Changes to a minibinder against an HK97-gp10 family protein

The starting design was an 87-residue minibinder that laid a short strand alongside a strand of its target, an HK97-gp10 family putative phage morphogenesis protein from Bacillales. Every structure and outcome here was computed, and none was tested in the lab.

Target: MGTDLRLDGMDSLMARLNALGQAANKVANQALNEAAEPLAEAMRNNVHVSTVEHQHIRDDIQTSRVKTSGTMRYVEVGPGKETAWRAKFLEFGHATVDGGQVPAYPFVEPAIREARDEVFERLAESLRRGLGL

Starting binder: MPRVFPRFDMGPEEREEILEEIRGIRNRRLRRLARQLFREFERAEREARDIPPSDGRIKLAVNPQYIAFRLALDIIKDEDEEDDDDD

The predicted pose of the binder on its target:
């Protein structure tokens, strides 16, 4: 069966495969933006809000523009630059200079657990839809 | 602590599954094509850079080249199955 695929059929197959490569780049950006939203929403819902500063952290949770590192595309989800340092202390807690301890009130870690399945499903659905599957 | 959410990318387990899928292609020409595409993907992957860490935010990542390869492999497997249905 060394010629099961005719030359014309191989050219058509190669054209389809090339179109997939271009479509995958385009779809990846949309898939990331769609999949990031349930994660961002879970973070917002989990912020321990007892002060105006905590409200500001919740309101500053963002999804970045799509970034590229080599062949990888990614977004960053979480507090923006304005609140990131306060959000880190909220998430992990910290020791005070007086030797006391401010407890952790995690909002990122629970959001990962809570949103994991929906993020994965949104990503898979977006990739299938964008690629005609 | 920065985290990377599960990503659509090839890990060690996915690699072994892909190699088994390629080996299972019965048409020799299609199997050779799948191997060629996989080698090209792996070459591009070795040139890829890691995603940099980011304090306080979670990274959600995909590799479009991996996605394209996985779909290409699916198309090749479908073509191989159609050839088997010929009388």
């Amino acid at each position: 069966m060394g010629t099961d695929l005719r030359l014309d059929g191989m050219d058509s197959l190669m054209a389809r495969l090339n179109a997939l490569g271009q479509a995958a780049n385009k779809v990846a950006n949309q898939a990331l933006n769609e999949a990031a939203e349930p994660l961002a929403e879970a973070m917002r819902n989990n912020v321990h809000v007892s002060t105006v500063e905590h409200q500001h952290i919740r309101d500053d949770i963002q999804t970045s523009r799509v970034k590229t590192s080599g062949t990888m595309r990614y977004v960053e989800v979480g507090p923006g630059k304005e609140t990131a340092w306060r959000a880190k202390f909220l998430e992990f807690g910290h020791a005070t200079v007086d030797g006391g301890q401010v407890p952790a009130y995690p909002f990122v870690e629970p959001a990962i657990r809570e949103a994991r399945d929906e993020v994965f499903e949104r990503l898979a659905e977006s990739l299938r839809r964008g690629l005609g599957l | 602590m920065p985290r990377v959410f599960p990503r659509f990318d090839m890990g060690p387990e996915e690699r072994e599954e892909i190699l088994e899928e390629i080996r299972g292609i019965r048409n020799r020409r299609l199997r050779r094509l799948a191997r060629q595409l996989f080698r090209e993907f792996e070459r591009a992957e070795r040139e890829a850079r890691d995603i940099p860490p980011s304090d306080g935010r979670i990274k959600l990542a995909v590799n479009p080249q991996y996605i394209a390869f996985r779909l290409a492999l699916d198309i090749i497997k479908d073509e191989d199955e159609e050839d088997d249905d010929d009388d």

The binder's Ile58, Leu60 and Val62 made backbone hydrogen bonds to the target's Val77, Val75 and Arg73, with their side chains against target helices. Its N-terminal loop lay along the target helix running from Ile112 to Leu127, and its third helix covered the target's Leu17, Leu20 and Ala24.

The first mutant, Pro6 to Trp with Ile58 to Thr, was predicted to be tolerated, without improving on the start. Trp6 reached the target's Ile112, Arg116 and Val119. Thr58 kept its backbone bond but lost the target's Leu39, Met43 and Val108, so a gain and a loss may have cancelled.

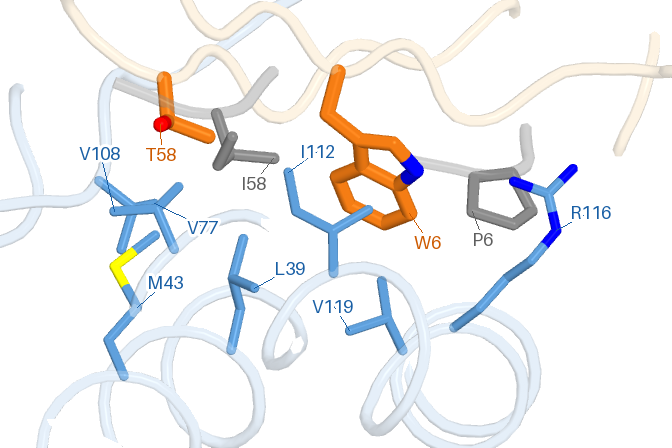
Ile58 to Thr and Pro6 to Trp near the target's Met43, Ile112 and Arg116, with old side chains gray, new ones orange and target residues blue. Here and below, any dashes link polar atoms that lie close in one sampled model; the text follows the consensus of the predictions, so the two can differ.

Arg7 to Gln with Glu45 to Val left predicted binding about level. Loop residue Gln7 only grazed the target's Phe120, and Val45, in the second helix, only grazed its Thr71. Neither old residue had made much contact either.

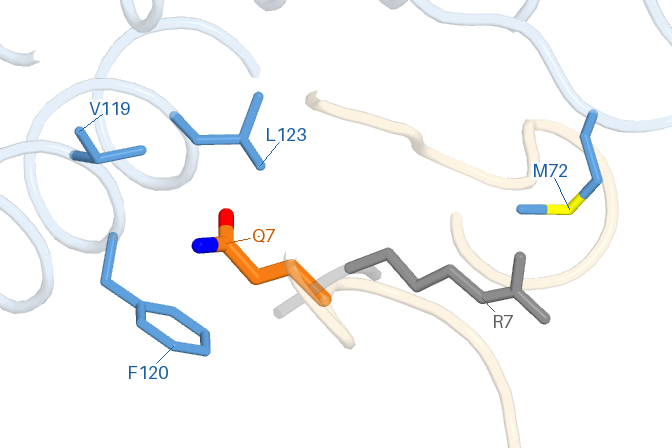
Arg7 to Gln near the target's Met72 and Phe120.

Phe8 to Trp with Gly56 to Ile was predicted to strengthen binding, and this mutant became the working design. Trp8 met the same target residues as Phe had. In the loop before the strand, Gly56 had only brushed the target's Pro79, whereas Ile56 nestled against Pro79, Ala87, Lys88, Glu91 and Val108. Filling that site seems the likelier cause, though the changes came together.

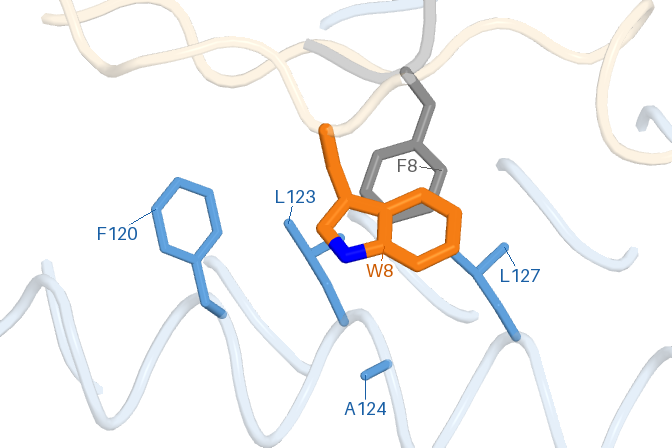
Phe8 to Trp against the target's Phe120, Leu123, Ala124 and Leu127.

Combining Pro6 to Asp, Arg29 to Lys and Arg57 to Tyr was predicted to be neutral. Asp6 let go of the target's Phe120, and Lys29 lost what had been only a faint contact. Tyr57 gave up the salt bridge to the target's Glu76 but still hydrogen bonded to its Pro79 backbone.

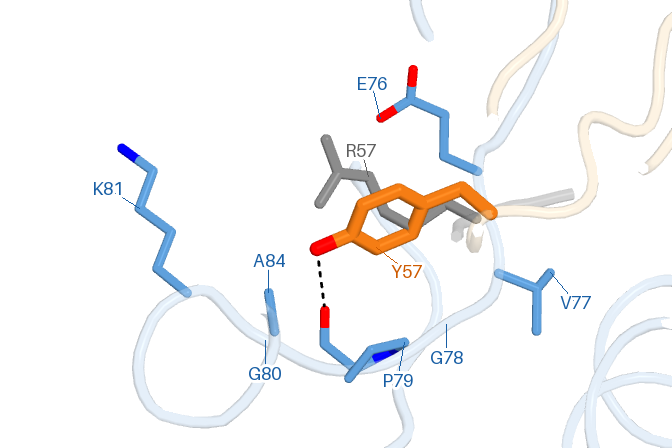
Arg57 to Tyr beside the target's Glu76, Gly78 and Pro79.

Val62 to Asp with Ala68 to Leu was predicted to weaken binding. Val62 had sat against the target's Ala28, Leu32 and Leu123, while Asp62 largely withdrew and lost the backbone bond to Arg73. A charge is costly to bury among such nonpolar residues, which probably explains the result. Leu68 added contact with the target's Leu20 and Ala24, but its effect was not isolated.

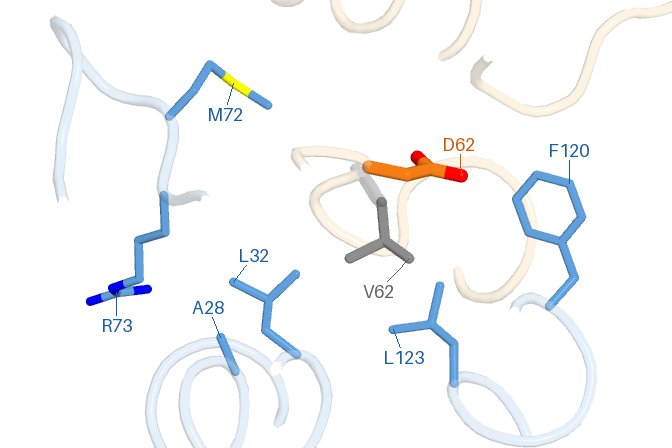
Val62 to Asp near the target's Leu32, Arg73 and Leu123.

Phe5 to Tyr with Pro64 to Leu made little predicted difference. Tyr5 slipped off a mostly hydrophobic target patch that included Ile112, Val119 and Phe120. At the start of the third helix, Leu64 supplied the backbone NH that proline lacks and formed a backbone bond with the target's Thr71. These effects may have offset each other.

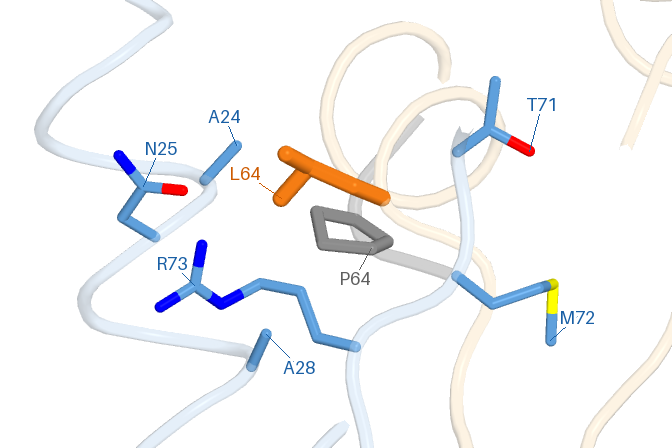
Pro64 to Leu near the target's Ala24, Thr71 and Arg73.

Leu33 to Trp with Leu71 to Met was predicted to be tolerated. From the second helix, Trp33 reached the target's Met10 and Leu13. Met71 kept the target's Leu20 and Leu131 and added Ala24 and Val27, yet the wider coverage brought no benefit.

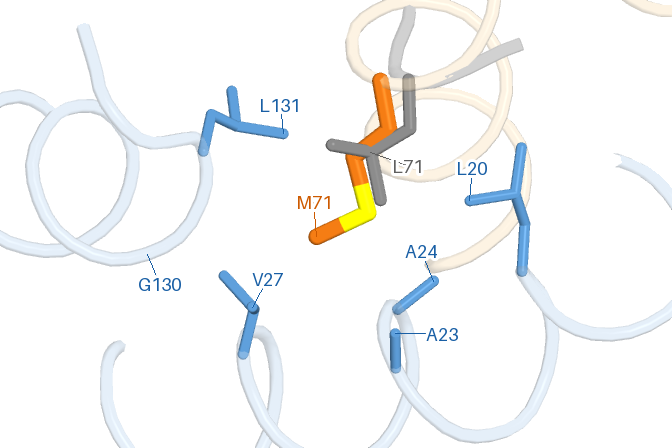
Leu71 to Met among the target's Leu20, Ala24, Val27 and Leu131.

Predicted binding held steady with Arg57 to Asn and Asp74 to Tyr. Like Tyr57 before it, Asn57 kept the bond to the target's Pro79 backbone without the Glu76 salt bridge, suggesting that this charge pair was dispensable. Tyr74, in the binder's third helix, settled against the target's Leu131 and Leu133.

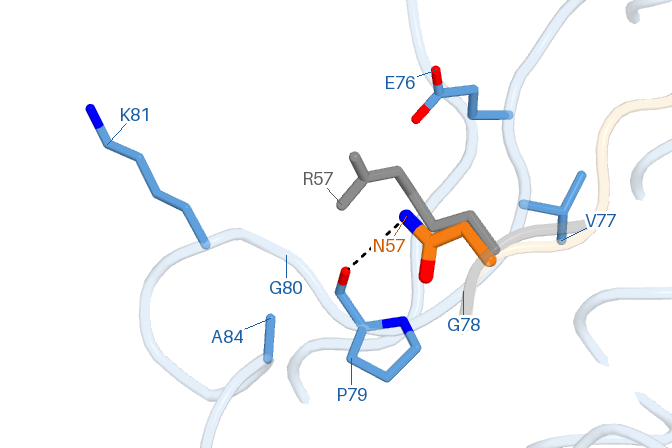
Arg57 to Asn beside the target's Glu76, Val77 and Pro79.

The mutant with Ile56 to Tyr, Ala72 to Gly and Ile75 to Arg was predicted to be neutral. Tyr56 still lay against the target's Pro79 and Lys88 but left Ala87, Glu91 and Val108. Gly72 remained marginal, and Arg75 held only the target's Leu17. The contacts do not explain why these losses cost so little.

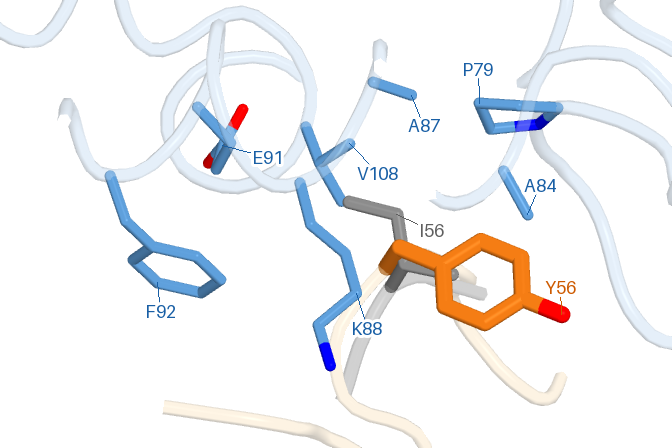
Ile56 to Tyr near the target's Pro79, Ala84 and Lys88.

Arg3 to Lys with Ile75 to Met was also predicted to be tolerated. Lys3 lost arginine's hold on the target's Phe92 and Val108. Met75, another nonpolar side chain, covered the target's Arg16, Leu17 and Leu20 as Ile had.

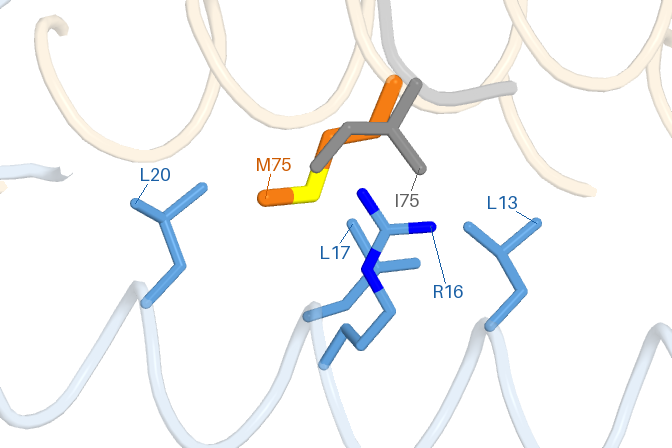
Ile75 to Met by the target's Arg16, Leu17 and Leu20, with the old binder laid onto the new pose.

Arg3 to Tyr, Trp8 back to Phe and Gln65 to Gly were together predicted to be advantageous, and all were carried forward. Tyr3 kept the target's Phe92 and Val108, added Glu109 and hydrogen bonded to Glu91. A ring tipped with a hydroxyl suits such a mixed surface, making it a plausible source of the gain. Phe8 touched less than Trp had, and Gly65 lost contact with the target's Thr71. The reversal at position 8 also pointed to Ile56 as the useful earlier change.

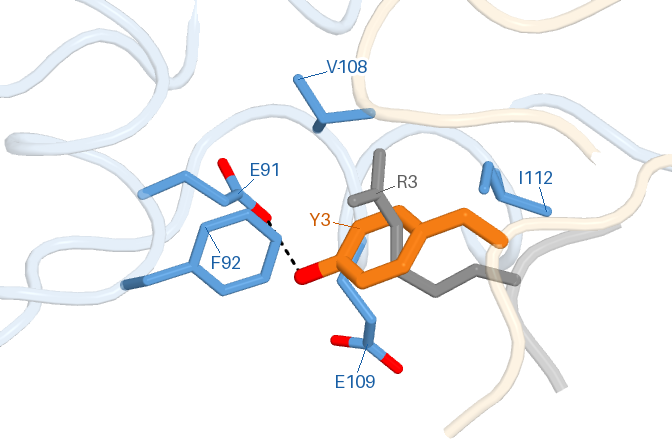
Arg3 to Tyr among the target's Glu91, Phe92, Val108 and Glu109.

Ile58 to Phe with Val62 to Gln was predicted to weaken binding sharply. Both kept their backbone bonds, but Phe58 lost the target's Leu39, Met43, Val108 and Ile112, and the binder's Tyr3 came away from the target's Glu91. The ring may have been too large for a site where the smaller Thr had been tolerated. Gln62 stayed against the target's Leu32 and Leu123, where a polar amide could have added to the cost.

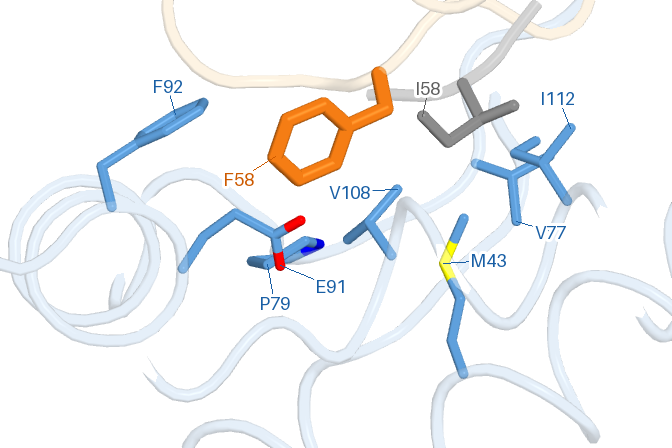
Ile58 to Phe near the target's Met43, Val77, Val108 and Ile112.

Leu33 to Tyr, on its own, left predicted binding essentially unchanged. The ring kept the target's Met14 and added Leu17. As with Trp here, extra bulk apparently offered little.

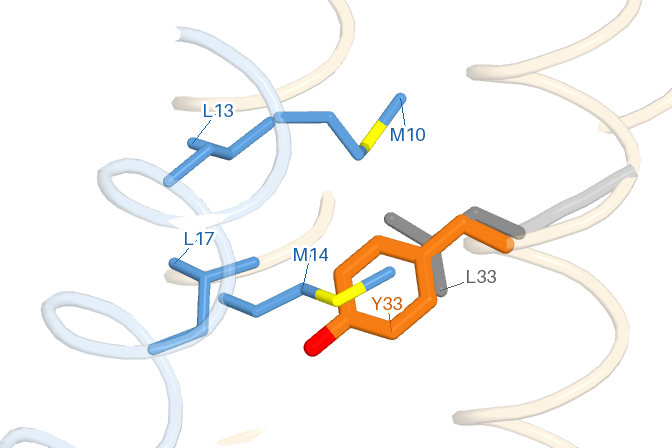
Leu33 to Tyr beside the target's Met14 and Leu17.

The single change Pro64 to Ala was predicted to strengthen binding and joined the working design. Ala64 gave up the target's Ala24, Asn25 and Ala28 but made a backbone bond to its Thr71, and the binder's Asn63 and Gly65 bonded to that threonine too. Freeing the backbone probably outweighed the lost packing. Leu64 had made the same bond without a net gain, perhaps because of its bulk or the accompanying Tyr5.

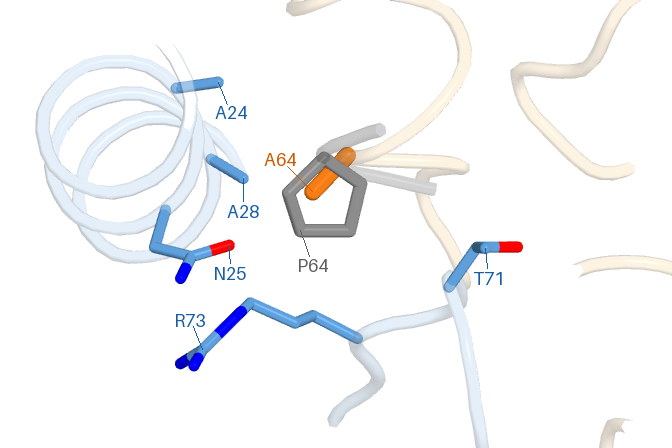
Pro64 to Ala near the target's Ala24, Thr71 and Arg73.

Arg29 to Gln with Ile75 to Phe was predicted to be neutral. Gln29 dropped a faint contact with the target's Met10, while Phe75 added its Leu13 to the existing contacts. With Arg and Met also accepted, position 75 looked permissive.

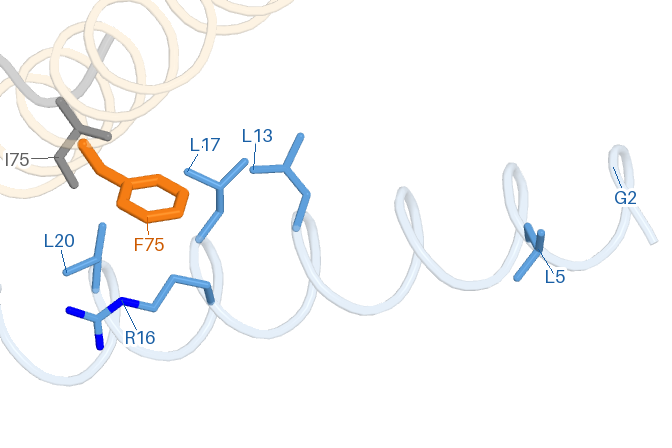
Ile75 to Phe against the target's Leu13, Arg16, Leu17 and Leu20.

Phe5 to Leu with Lys59 to Tyr was predicted to be severely damaging. Leu5 no longer reached the target's Val119 and Phe120. On the strand, Tyr59 still lay against the target's Tyr74 and Glu76, but a hydrogen bond replaced the salt bridge to Glu76. Since Tyr5 had shed more contact in a tolerated mutant, the lost lysine is suspect, although neither change was tested alone.

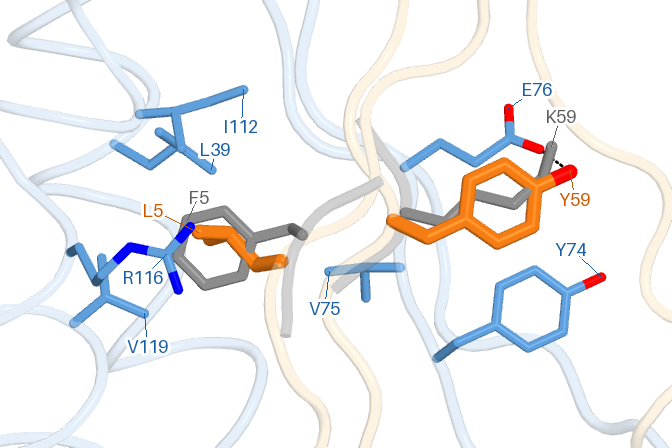
Phe5 to Leu and Lys59 to Tyr with the target's Tyr74, Glu76, Ile112 and Val119.

Ile67 to Thr with Ala68 to Arg, both in the third helix, was predicted to weaken binding. The smaller, polar Thr67 lost the target's Ala24 and Leu131. Arg68 bonded to the target's Leu17 backbone and lay against Leu20 and Ala24. Lost hydrophobic packing may be responsible, but so may crowding, since both mutants that enlarged Ala68 fared worse.

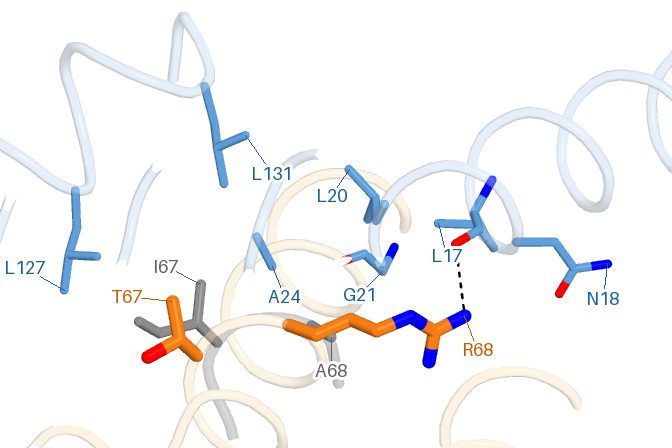
Ala68 to Arg and Ile67 to Thr near the target's Leu17, Leu20, Ala24 and Leu131.

Glu45 to Asn with Leu71 to Ala was predicted to be advantageous, and both changes were kept. Asn45 hydrogen bonded to the target's Thr71, which Glu45 now only skimmed. Ala71 still reached the target's Leu20 and Leu131, and the binder's Glu79 formed a salt bridge with the target's Arg16. A smaller side chain may have let the helix seat better, though the credit cannot be divided.

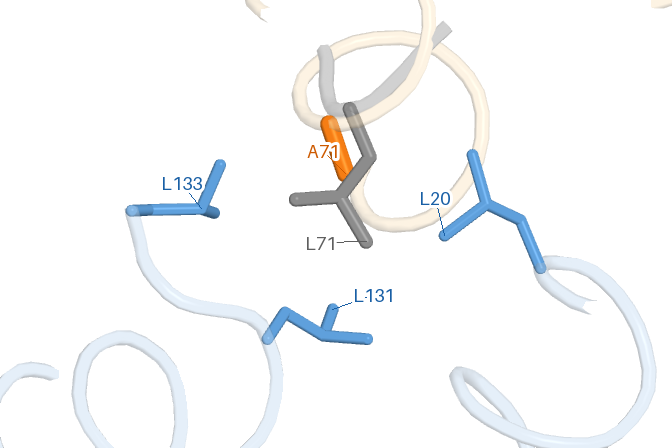
Leu71 to Ala by the target's Leu20, Leu131 and Leu133.

Ile51 to Arg alone was predicted to weaken binding. This loop isoleucine had rested on the target's Met72 and Tyr74, whereas Arg51 found no lasting contact, and the binder's Lys59 lost its salt bridge to the target's Glu76. That face of the target strand apparently preferred a nonpolar partner.

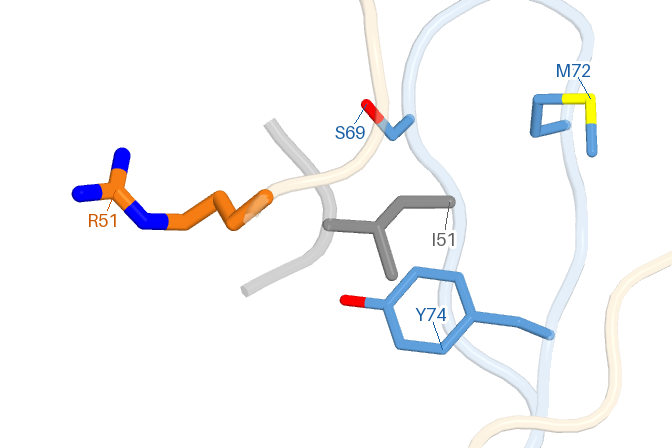
Ile51 to Arg near the target's Ser69, Met72 and Tyr74.

The best design overall carried Arg3 to Tyr, Glu45 to Asn, Gly56 to Ile, Pro64 to Ala, Gln65 to Gly and Leu71 to Ala. It was predicted to bind far better than the start, with a confidently modelled interface.

Final binder: MPYVFPRFDMGPEEREEILEEIRGIRNRRLRRLARQLFREFERANREARDIPPSDIRIKLAVNAGYIAFRAALDIIKDEDEEDDDDD

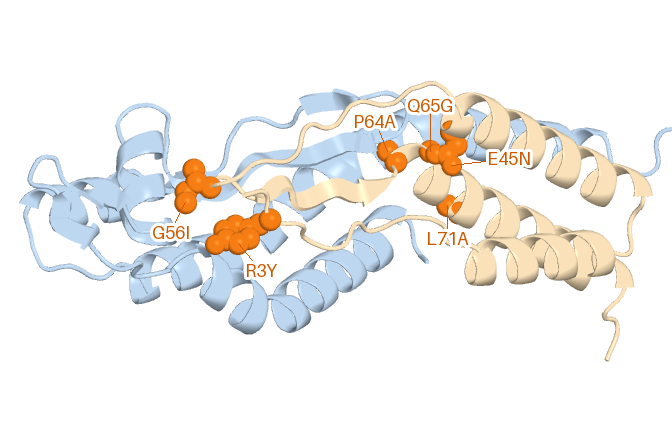
The final complex, with the target pale blue, the binder pale orange and side chains that differ from the start as orange spheres.

For this target, the predictions favored a paired strand with aliphatic side chains at binder positions 58, 60 and 62, flanked by a nonpolar Ile51 over the target's Met72 and Tyr74 and by Ile56 near its Pro79 and Val108. Lys59 opposite the target's Glu76 looked worth keeping. The predictions also favored Ala over Pro at 64, freeing the backbone to bond with the target's Thr71, and the best design had Asn45 bonding to that same residue. Tyr3, Phe5 and Phe8 covered the target surface from Glu91 to Leu127, while the third helix did best with a hydrophobic Ile67 and small residues at 68 and 71.

Positions 29, 33, 57 and 75 accepted varied side chains without predicted gain. The clearest thing to avoid was Arg at 51. On the less direct evidence of paired changes, the predictions also disfavored Phe at 58, polar residues at 62 or 67, bulk at 68, and replacing Phe5 and Lys59 together.